# Mutating a nanobody against a Kordia S1 domain protein

The target was the S1 RNA-binding domain-containing protein from Kordia.

Target sequence: MIRNINSWNTLKKELHIGEIISGKVFKIEPHGIYIDINKKFYGIVLAPYISKNRITVENYPKIGEIVTGLIIHFSEEIDQKNIEFNYVVVSMKDYISKSESSI

Starting nanobody, numbered sequentially rather than by an antibody scheme: QVQLVESGGGLVQAGGSLRLSCGASGTNIGIATMGWYRQASGKQRELVASIDDVDNTLYADSVKGRFTISRDNAKNTVYLQMNSLKPEDTAVYYCKALEIIGLRFFYYWGQGTQVTVSS

Co-folded model of the target and the binder:
């Protein structure tokens, strides 16, 4: 199914790199966690951006937990089957670092 | 070009064992997150097992204790040892590689190998 590119382009105008956003974890994978940010598209926190030090999947935020992070990227990747992956890429690590340096 | 080639599927009696292999080229599995997914007829593809670049593993509840994911970085190959097979394990099994490069991530899928478990 072709994704709705107009909705994606609208979302990218509403959200900005560096903006703080929260989402509820709904799927956990070794490569990261997927979060519902209450938009037409989901967010993802990739494993390197969950925390300063790499942690195991058993220590990731749990399904249903609300997490907060900084928007760092808008992913527009195409897999080998030409399926677009449109996700708001969020960093919990950079949010925590920003908060710590604001003492 | 990244290519993933699965092998080792086939027909096996319930209670039996199979070992699937996924040979990779065009990517270094030692720095990727590798996974096995399966898709039974009429169902959505589901995660079976995964292993990341530091050997953290994750298993679906339905296969814990029966399936083991492992890798051989020298052969650039990922394995799924499937023991105590059940008819419910019948599916096409797909190898998946995920690379994280900076802020971007890339998915690559194999073509799949059929596993059929007869009762």
């Amino acid at each position: 199914m072709i994704r709705n590119i107009n909705s994606w382009n609208t979302l990218k105008k509403e959200l900005h790199i560096g903006e703080i956003i929260s989402g509820k974890v709904f799927k956990i994978e070794p490569h990261g966690i997927y979060i519902d940010i209450n938009k037409k598209f989901y967010g993802i926190v990739l494993a390197p951006y969950i925390s300063k030090n790499r942690i195991t999947v058993e220590n990731y935020p749990k399904i249903g937990e609300i997490v907060t992070g900084l928007i760092i990227h808008f992913s527009e990747e195409i897999d080998q089957k030409n399926i677009e992956f449109n996700y708001v890429v969020v960093s919990m690590k950079d949010y925590i670092s920003k908060s710590e340096s604001s003492i | 070009q990244v290519q993933l080639v699965e092998s080792g599927g086939g027909l096996v009696q319930a209670g039996g064992s199979l070992r699937l292999s996924c040979g990779a080229s065009g990517t270094n599995i030692g720095i990727a997150t590798m996974g096995w997914y399966r898709q039974a007829s009429g169902k959505q593809r589901e995660l079976v097992a995964s292993i990341d670049d530091v050997d953290n593993t994750l298993y679906a509840d339905s296969v814990k204790g029966r399936f083991t994911i492992s890798r051989d970085n020298a052969k650039n190959t990922v394995y799924l040892q499937m023991n105590s097979l059940k008819p419910e394990d019948t599916a096409v099994y797909y190898c998946k590689a995920l690379e994280i490069i900076g802020l971007r991530f890339f998915y690559y899928w194999g073509q799949g190998t059929q596993v059929t478990v007869s009762s």

All structures and binding effects described here were computed, and none was measured in a laboratory.

## Trial 1: I100L

I100L replaced Ile100, in the binder's CDR3 loop, with its isomer leucine. The starting design could not be placed reliably on the target, so none of its residues had known partners. Benchmarked against that design, the variant ranked lower for predicted binding. Its placement was also uncertain, leaving the cost of moving the side-chain branch unexplained.

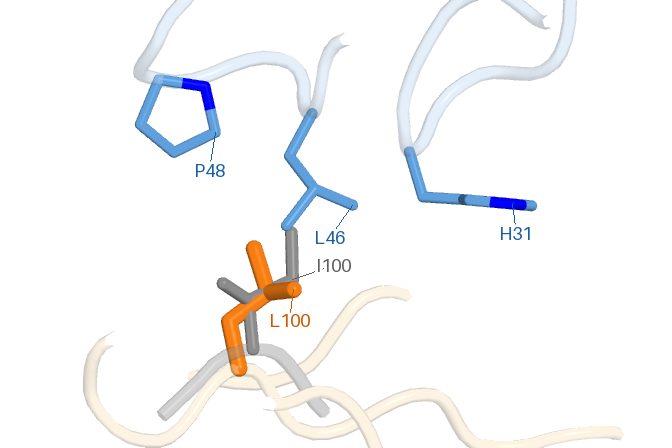
I100L with target His31, Leu46 and Pro48; close-ups show the old side chain in gray, the new one in orange and target residues in blue. Throughout, dashed lines are the polar contacts of just the one model drawn; the text follows the consensus of the predictions, so the two can differ.

## Trial 2: N56V

N56V exchanged a polar amide in the binder's CDR2 for a small hydrophobic group. The complex was predicted to hold together less tightly than that of the starting design. No dependable binding geometry emerged to show why, and Asn56 stayed.

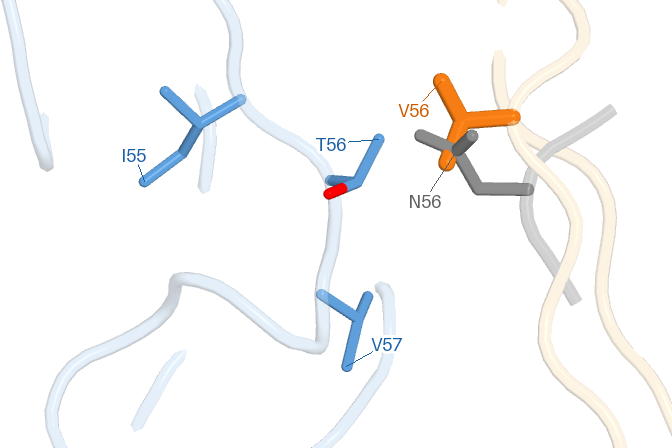
N56V with target Ile55, Thr56 and Val57.

## Trial 3: G102Y

G102Y put a large aromatic ring on a CDR3 glycine. Against the starting design, it likely lost on predicted binding. Glycine permits backbone shapes that tyrosine disfavors, which may have mattered, but there were no trustworthy contacts to check.

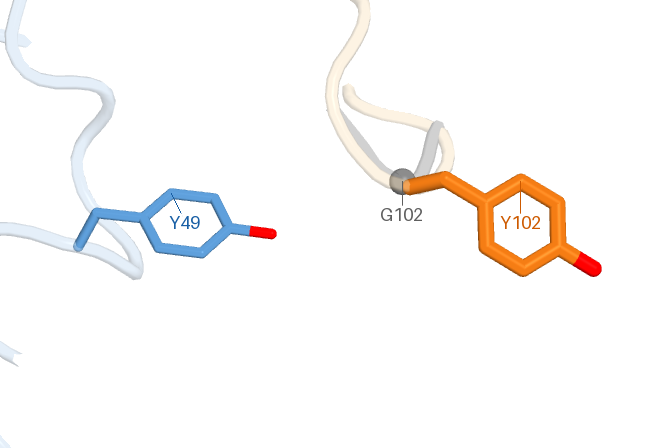
G102Y with target Tyr49.

## Trial 4: L98S and F105S

Two hydrophobic CDR3 residues, Leu98 and Phe105, both became serine. Introducing the pair decreased the binder's computed affinity, and its position remained unresolved. Losing nonpolar surface was a plausible cause, though neither mutation could be blamed individually.

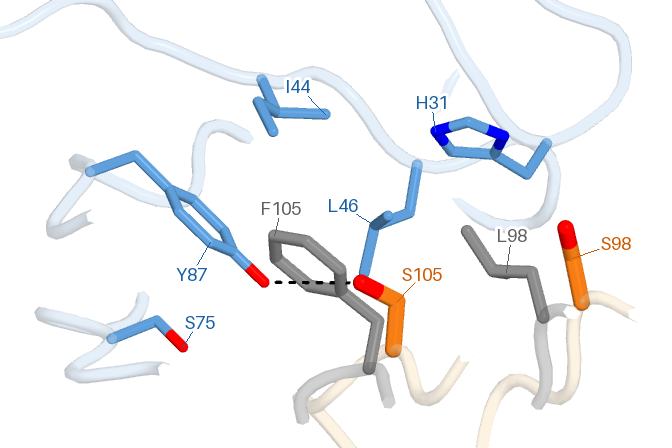
L98S and F105S with target His31, Ile44, Leu46, Ser75 and Tyr87.

## Trial 5: R104S

R104S removed a long, positively charged side chain from CDR3. Put simply, the binder was expected to stick about as well as before. It still had no well-defined site, and the mutation was not kept.

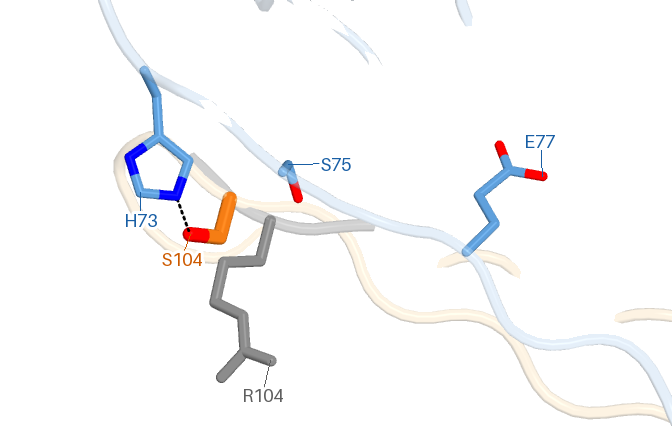
R104S with target His73, Ser75 and Glu77.

## Trial 6: D52S

D52S traded a negative charge in CDR2 for a small hydroxyl group. Modelled with the target, the variant seemed about as good a binder as the starting design. Removing the charge did not settle its placement, and Asp52 was retained.

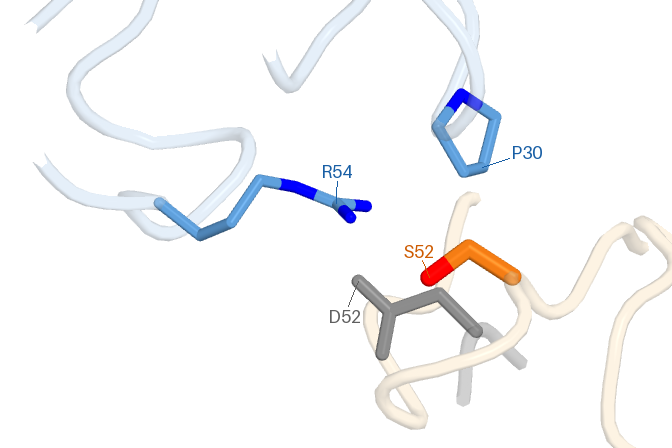
D52S with target Pro30 and Arg54.

## Trial 7: N56D and F105L

N56D added a negative charge to CDR2, while F105L replaced a CDR3 ring with a smaller aliphatic group. Compared with the starting design, the variant ranked lower for predicted binding. Its modelled complex was too uncertain to implicate either mutation.

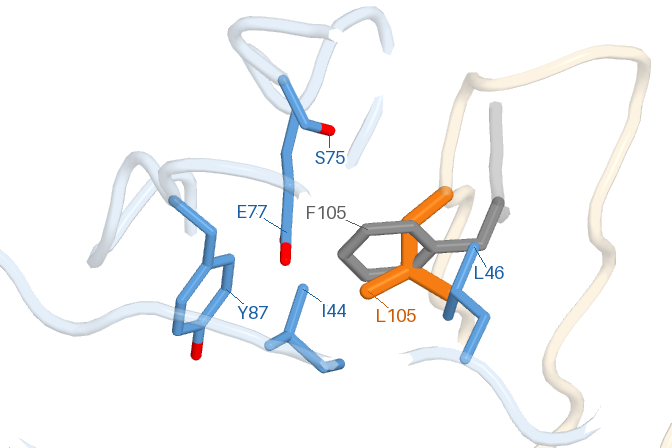
F105L with target Ile44, Leu46, Ser75, Glu77 and Tyr87.

## Trial 8: R104L and F105Y

In CDR3, R104L made a charged position hydrophobic, and F105Y added a hydroxyl to the neighboring ring. The variant was predicted to bind less tightly than the starting design. No reliable contacts were available to explain the decline.

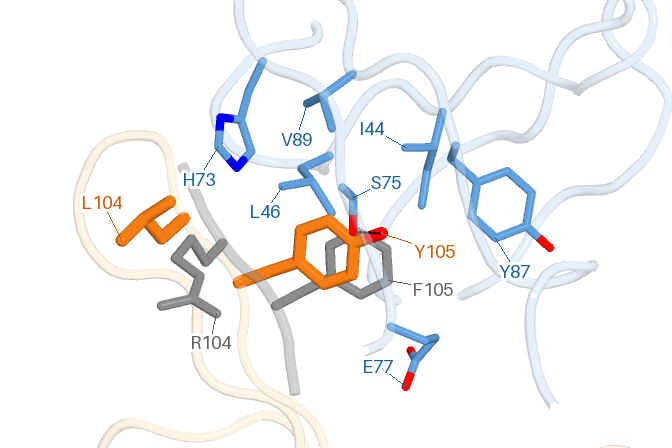
R104L and F105Y with target Ile44, Leu46, His73, Glu77 and Tyr87.

## Trial 9: N56D, G102N and F105L

This trial combined N56D and F105L with G102N, which gave the CDR3 glycine a polar side chain. Against the starting design, the trio likely lost on computed binding. Asn102 thus did not rescue the pair from trial 7, and the docking stayed ambiguous.

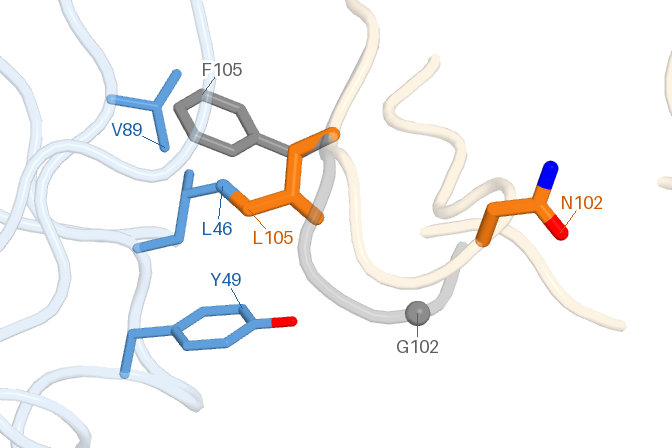
G102N and F105L with target Leu46, Tyr49 and Val89, with the old binder superimposed on the new pose.

## Trial 10: S50A

S50A removed the hydroxyl from Ser50 in CDR2. Introducing it lowered the predicted affinity, with no credible complex to supply a reason. The starting sequence remained the best design so far.

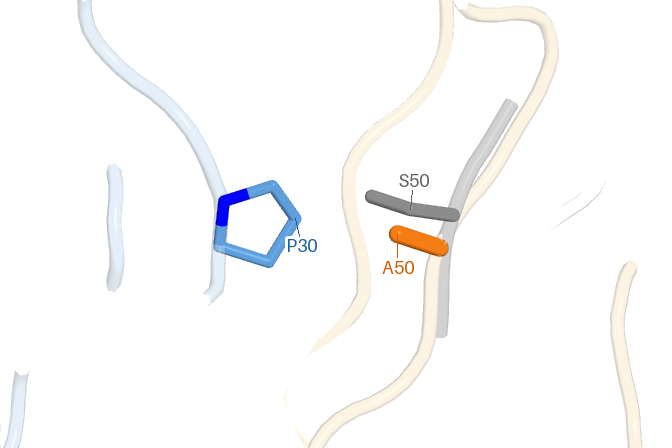
S50A with target Pro30.

## Trial 11: L103A

L103A trimmed a CDR3 leucine to a methyl group. Put simply, it made the binder stick far more tightly in the prediction, and the variant became the best design so far.

The nanobody now had a well-defined position, with its Ala103 resting against target Ile72 and His73. Leucine may have been awkward to accommodate in this particular loop sequence, although without a reliable starting structure no clash could be demonstrated.

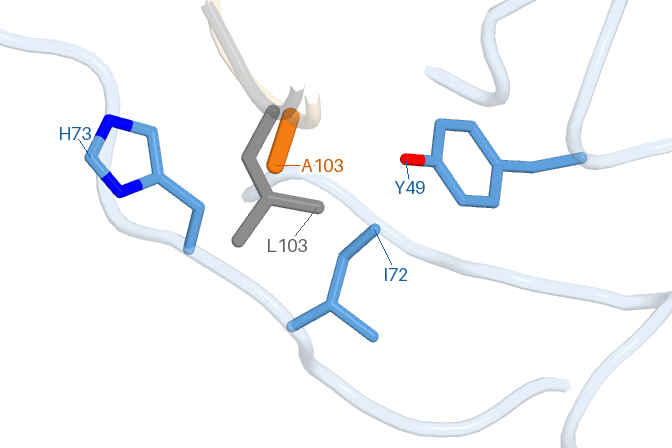
L103A with target Tyr49, Ile72 and His73.

## Trial 12: K96Y and Y107D

K96Y and Y107D changed opposite ends of CDR3. Binder Lys96 had no consistent partner, whereas Tyr107 hydrogen-bonded to target Tyr34 and lay against target Phe85. Modelled in complex, the variant seemed a weaker binder than the best design so far and was dropped.

The new Tyr96 only grazed target His31, and Asp107 made no lasting contact. Binder Phe105 also lost target Phe85, and binder Trp109 lost its backbone hydrogen bond to target Gln80. A short acid probably could not replace the tyrosine's interactions, though K96Y may have contributed.

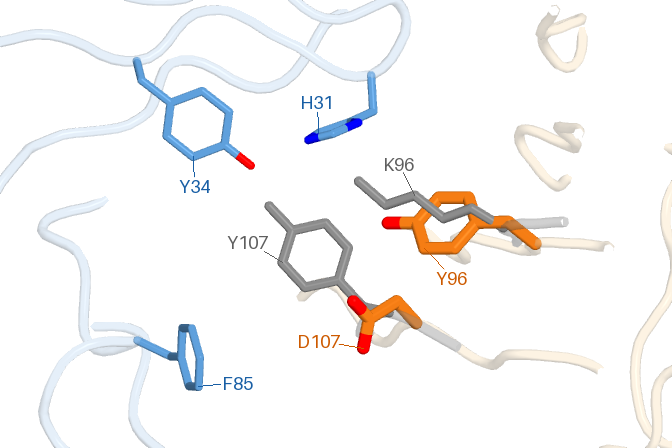
K96Y and Y107D with target His31, Tyr34 and Phe85.

## Trial 13: G102Y, R104N and Y107F

G102Y, R104N and Y107F all lay in CDR3. The backbone of binder Gly102 hydrogen-bonded to target Tyr49, while Arg104 leaned on target His73 and formed a salt bridge with target Glu77. Binder Tyr107 engaged target Tyr34 and Phe85. Benchmarked against the best design so far, the variant ranked far lower for predicted binding.

It no longer had a dependable placement. Restricting the glycine backbone, removing the charge and deleting the hydroxyl could each have disrupted a polar contact, but their effects could not be separated.

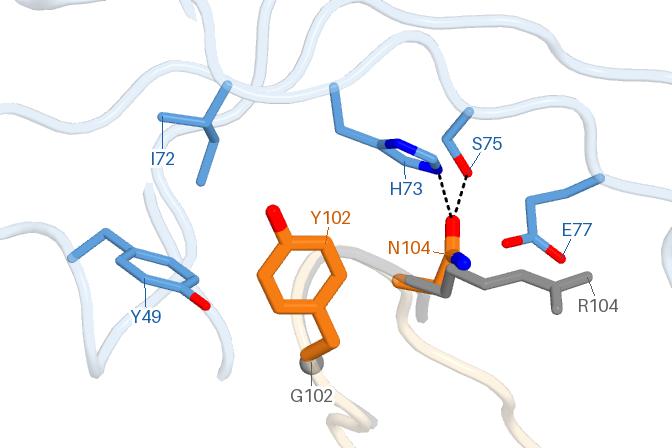
G102Y and R104N with target Tyr49, Ile72, His73, Ser75 and Glu77.

## Trial 14: D52N and F105L

D52N neutralized a CDR2 residue that formed a salt bridge with target Arg54. F105L shrank a CDR3 residue nestled among target Ile44, Leu46, Ser75, Phe85 and Tyr87. The resulting complex was predicted to be tighter than that of the best design so far, and both mutations were carried forward.

Binder Asn52 sat against target Pro30 and hydrogen-bonded to its backbone, while binder Val54 gained contact with target Arg54. Binder Leu105 touched only target Leu46, and Trp109 lost its backbone bond to target Gln80. Unlike aspartate, asparagine can donate a hydrogen bond to a backbone carbonyl, which may have seated CDR2 better. Neither mutation was tested alone, however, and F105L had appeared in poorer variants in trials 7 and 9.

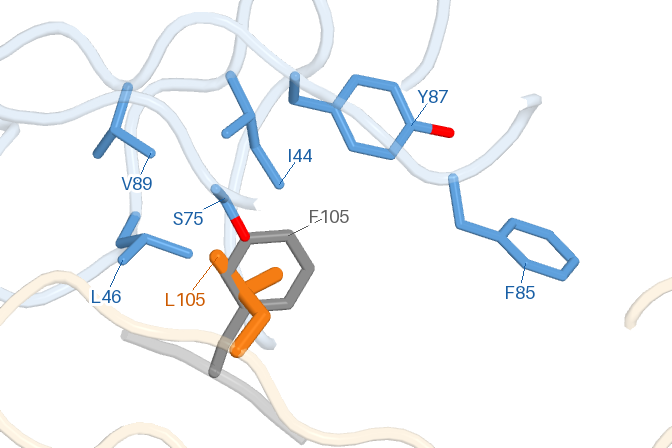
F105L with target Ile44, Leu46, Ser75, Phe85, Tyr87 and Val89.

## Trial 15: D55G, G102N and A103L

D55G removed a CDR2 acid that had no regular target partner. G102N altered the glycine bonded to target Tyr49, and A103L restored leucine beside target Ile72 and His73. Against the best design so far, the combination likely won on predicted binding, and all three mutations were kept.

Binder Gly55 stayed unengaged, and Asn102 merely brushed target His73. Binder Leu103 lay against target Tyr49, Ile72 and His73 and made a backbone hydrogen bond to target Ser75. Binder Arg104 left target His73 and gained a salt bridge with target Glu76. Binder Leu105 moved from target Leu46 to Glu77, pairing its backbone with that of target Glu76.

These shifts suggested that CDR3 had settled differently, which could explain why leucine was now accommodated where its removal had earlier helped. A side chain's value can depend on its neighbors.

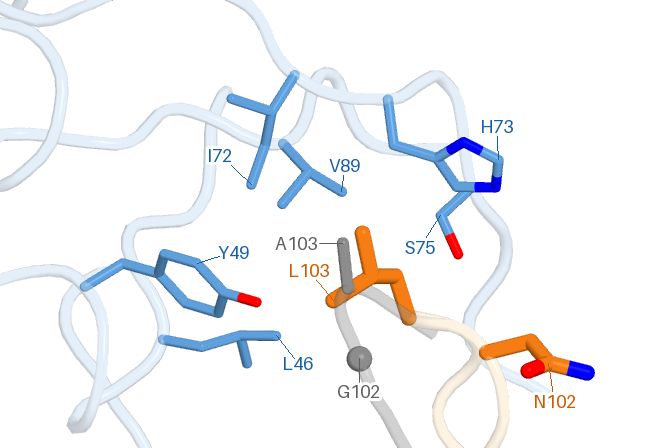
G102N and A103L with target Leu46, Tyr49, Ile72, His73 and Ser75.

## Trial 16: T33M and S50R

T33M enlarged a CDR1 residue touching target His31, and S50R enlarged a CDR2 residue touching target Pro30. Introducing them sharply decreased the computed affinity relative to the best design so far, and both were discarded.

The binder lost its well-defined position. Target Pro30 and His31 probably sat too close to leave room for long side chains, although either mutation alone might have been responsible.

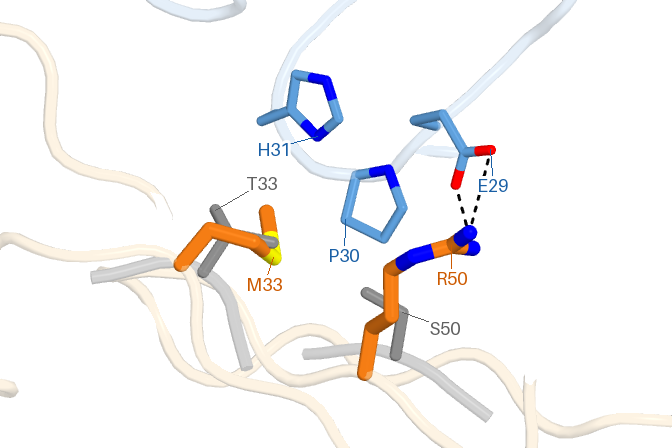
T33M and S50R with target Glu29, Pro30 and His31.

## Trial 17: Y107K

Y107K placed a positive charge in CDR3. By now, binder Tyr107 lay against target Glu77 and hydrogen-bonded to it, while its backbone paired with those of target Ile78 and Gln80. Put simply, the mutation was predicted to make the binder stick more tightly, giving a new best design so far.

Lys107 kept the backbone pairing, formed salt bridges with target Glu77 and Glu84, and rested against target Asp79. A flexible cation apparently suited this acidic stretch. That reading also fit the poorer variants containing aspartate or phenylalanine here, though those carried other mutations.

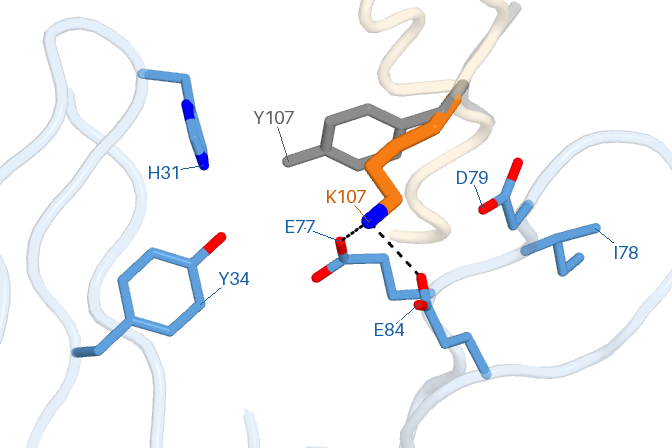
Y107K with target Tyr34, Glu77, Ile78, Asp79 and Glu84.

## Trial 18: F106L

F106L shortened the CDR3 residue that lay against target Ile78. Modelled with the target, the variant seemed a weaker binder than the best design so far, so Phe106 stayed.

Leu106 found no stable partner, and in CDR2, binder Leu58 lost touch with target Val57. Leucine presumably lacked the reach or broad face needed to cover target Ile78, and the distant loss suggested a shift in the binder's seating.

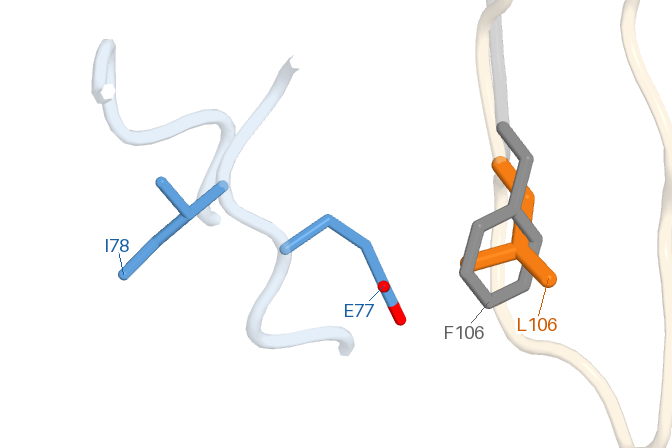
F106L with target Glu77 and Ile78.

## Trial 19: L105W and F106V

L105W enlarged a CDR3 residue that touched target Glu77 and paired with the backbone of target Glu76 and Ile78. F106V removed the ring resting on target Ile78. Benchmarked against the best design so far, the variant ranked far lower for predicted binding and was rejected.

Binder Trp105 reached target Ile44, Ser75, Glu77 and Tyr87 but lacked the backbone pairing, and Val106 had no persistent contact. Binder Lys107 lost its backbone bond to target Ile78 and its salt bridge with target Glu84. Together, the mutations probably pulled the loop off the target strand, a cost that the extra side-chain contacts did not repay.

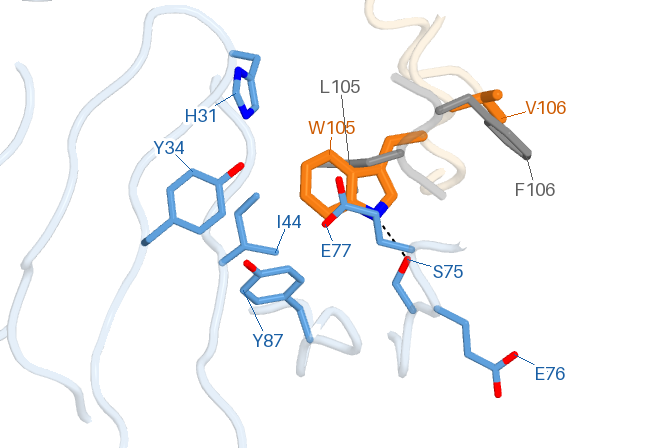
L105W and F106V with target Ile44, Ser75, Glu76, Glu77 and Tyr87.

## The resulting design

The best design overall came from trial 17 and ranked far above the start for predicted binding, with a confidently modelled interface. It carried D52N, D55G, G102N, F105L and Y107K, and position 103 had returned to its original leucine.

Final sequence: QVQLVESGGGLVQAGGSLRLSCGASGTNIGIATMGWYRQASGKQRELVASINDVGNTLYADSVKGRFTISRDNAKNTVYLQMNSLKPEDTAVYYCKALEIINLRLFKYWGQGTQVTVSS

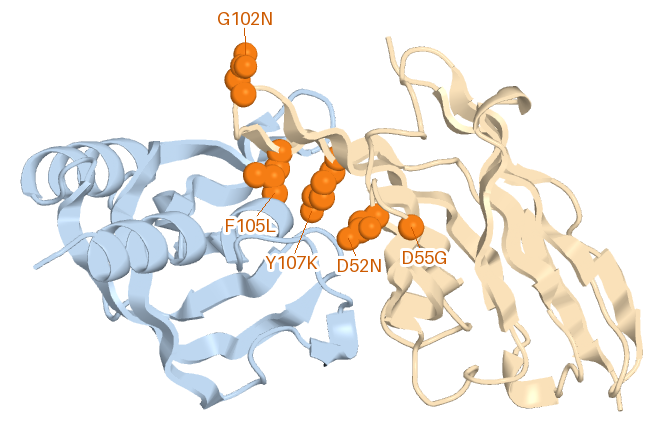
The whole final complex, with the target in pale blue, the binder in pale orange and side chains that differ from the start as orange spheres.

## What this target wants from a binder

The predictions favored a CDR3 running alongside target residues 75 to 80, held by backbone hydrogen bonds from binder positions 103, 105 and 107. Positive side chains complemented this acidic region, with binder Arg104 facing target Glu76 and Lys107 facing target Glu77 and Glu84. Hydrophobic ones completed the fit: binder Ile100 on target Leu46, Leu103 on target Tyr49, Ile72 and His73, and Phe106 on target Ile78. Single mutations most directly supported lysine at 107 and an aromatic ring at 106, while the preferred size at 103 appeared to depend on context.

Around target Pro30 and His31, the favored design kept small residues at binder positions 33 and 50, leucines at 58 and 98, and a hydrogen-bond donor at 52. Nearby, binder Asp53 and Val54 engaged target Arg54, and binder Asn56 bonded to the backbone of target Ile55.

The predictions argued against enlarging binder positions 33 and 50 together, replacing Ser50, Asn56 or Ile100 with the residues tried, and shrinking Phe106. They also disfavored combinations that put an acid at 107 or gained bulk at 105 at the expense of backbone pairing.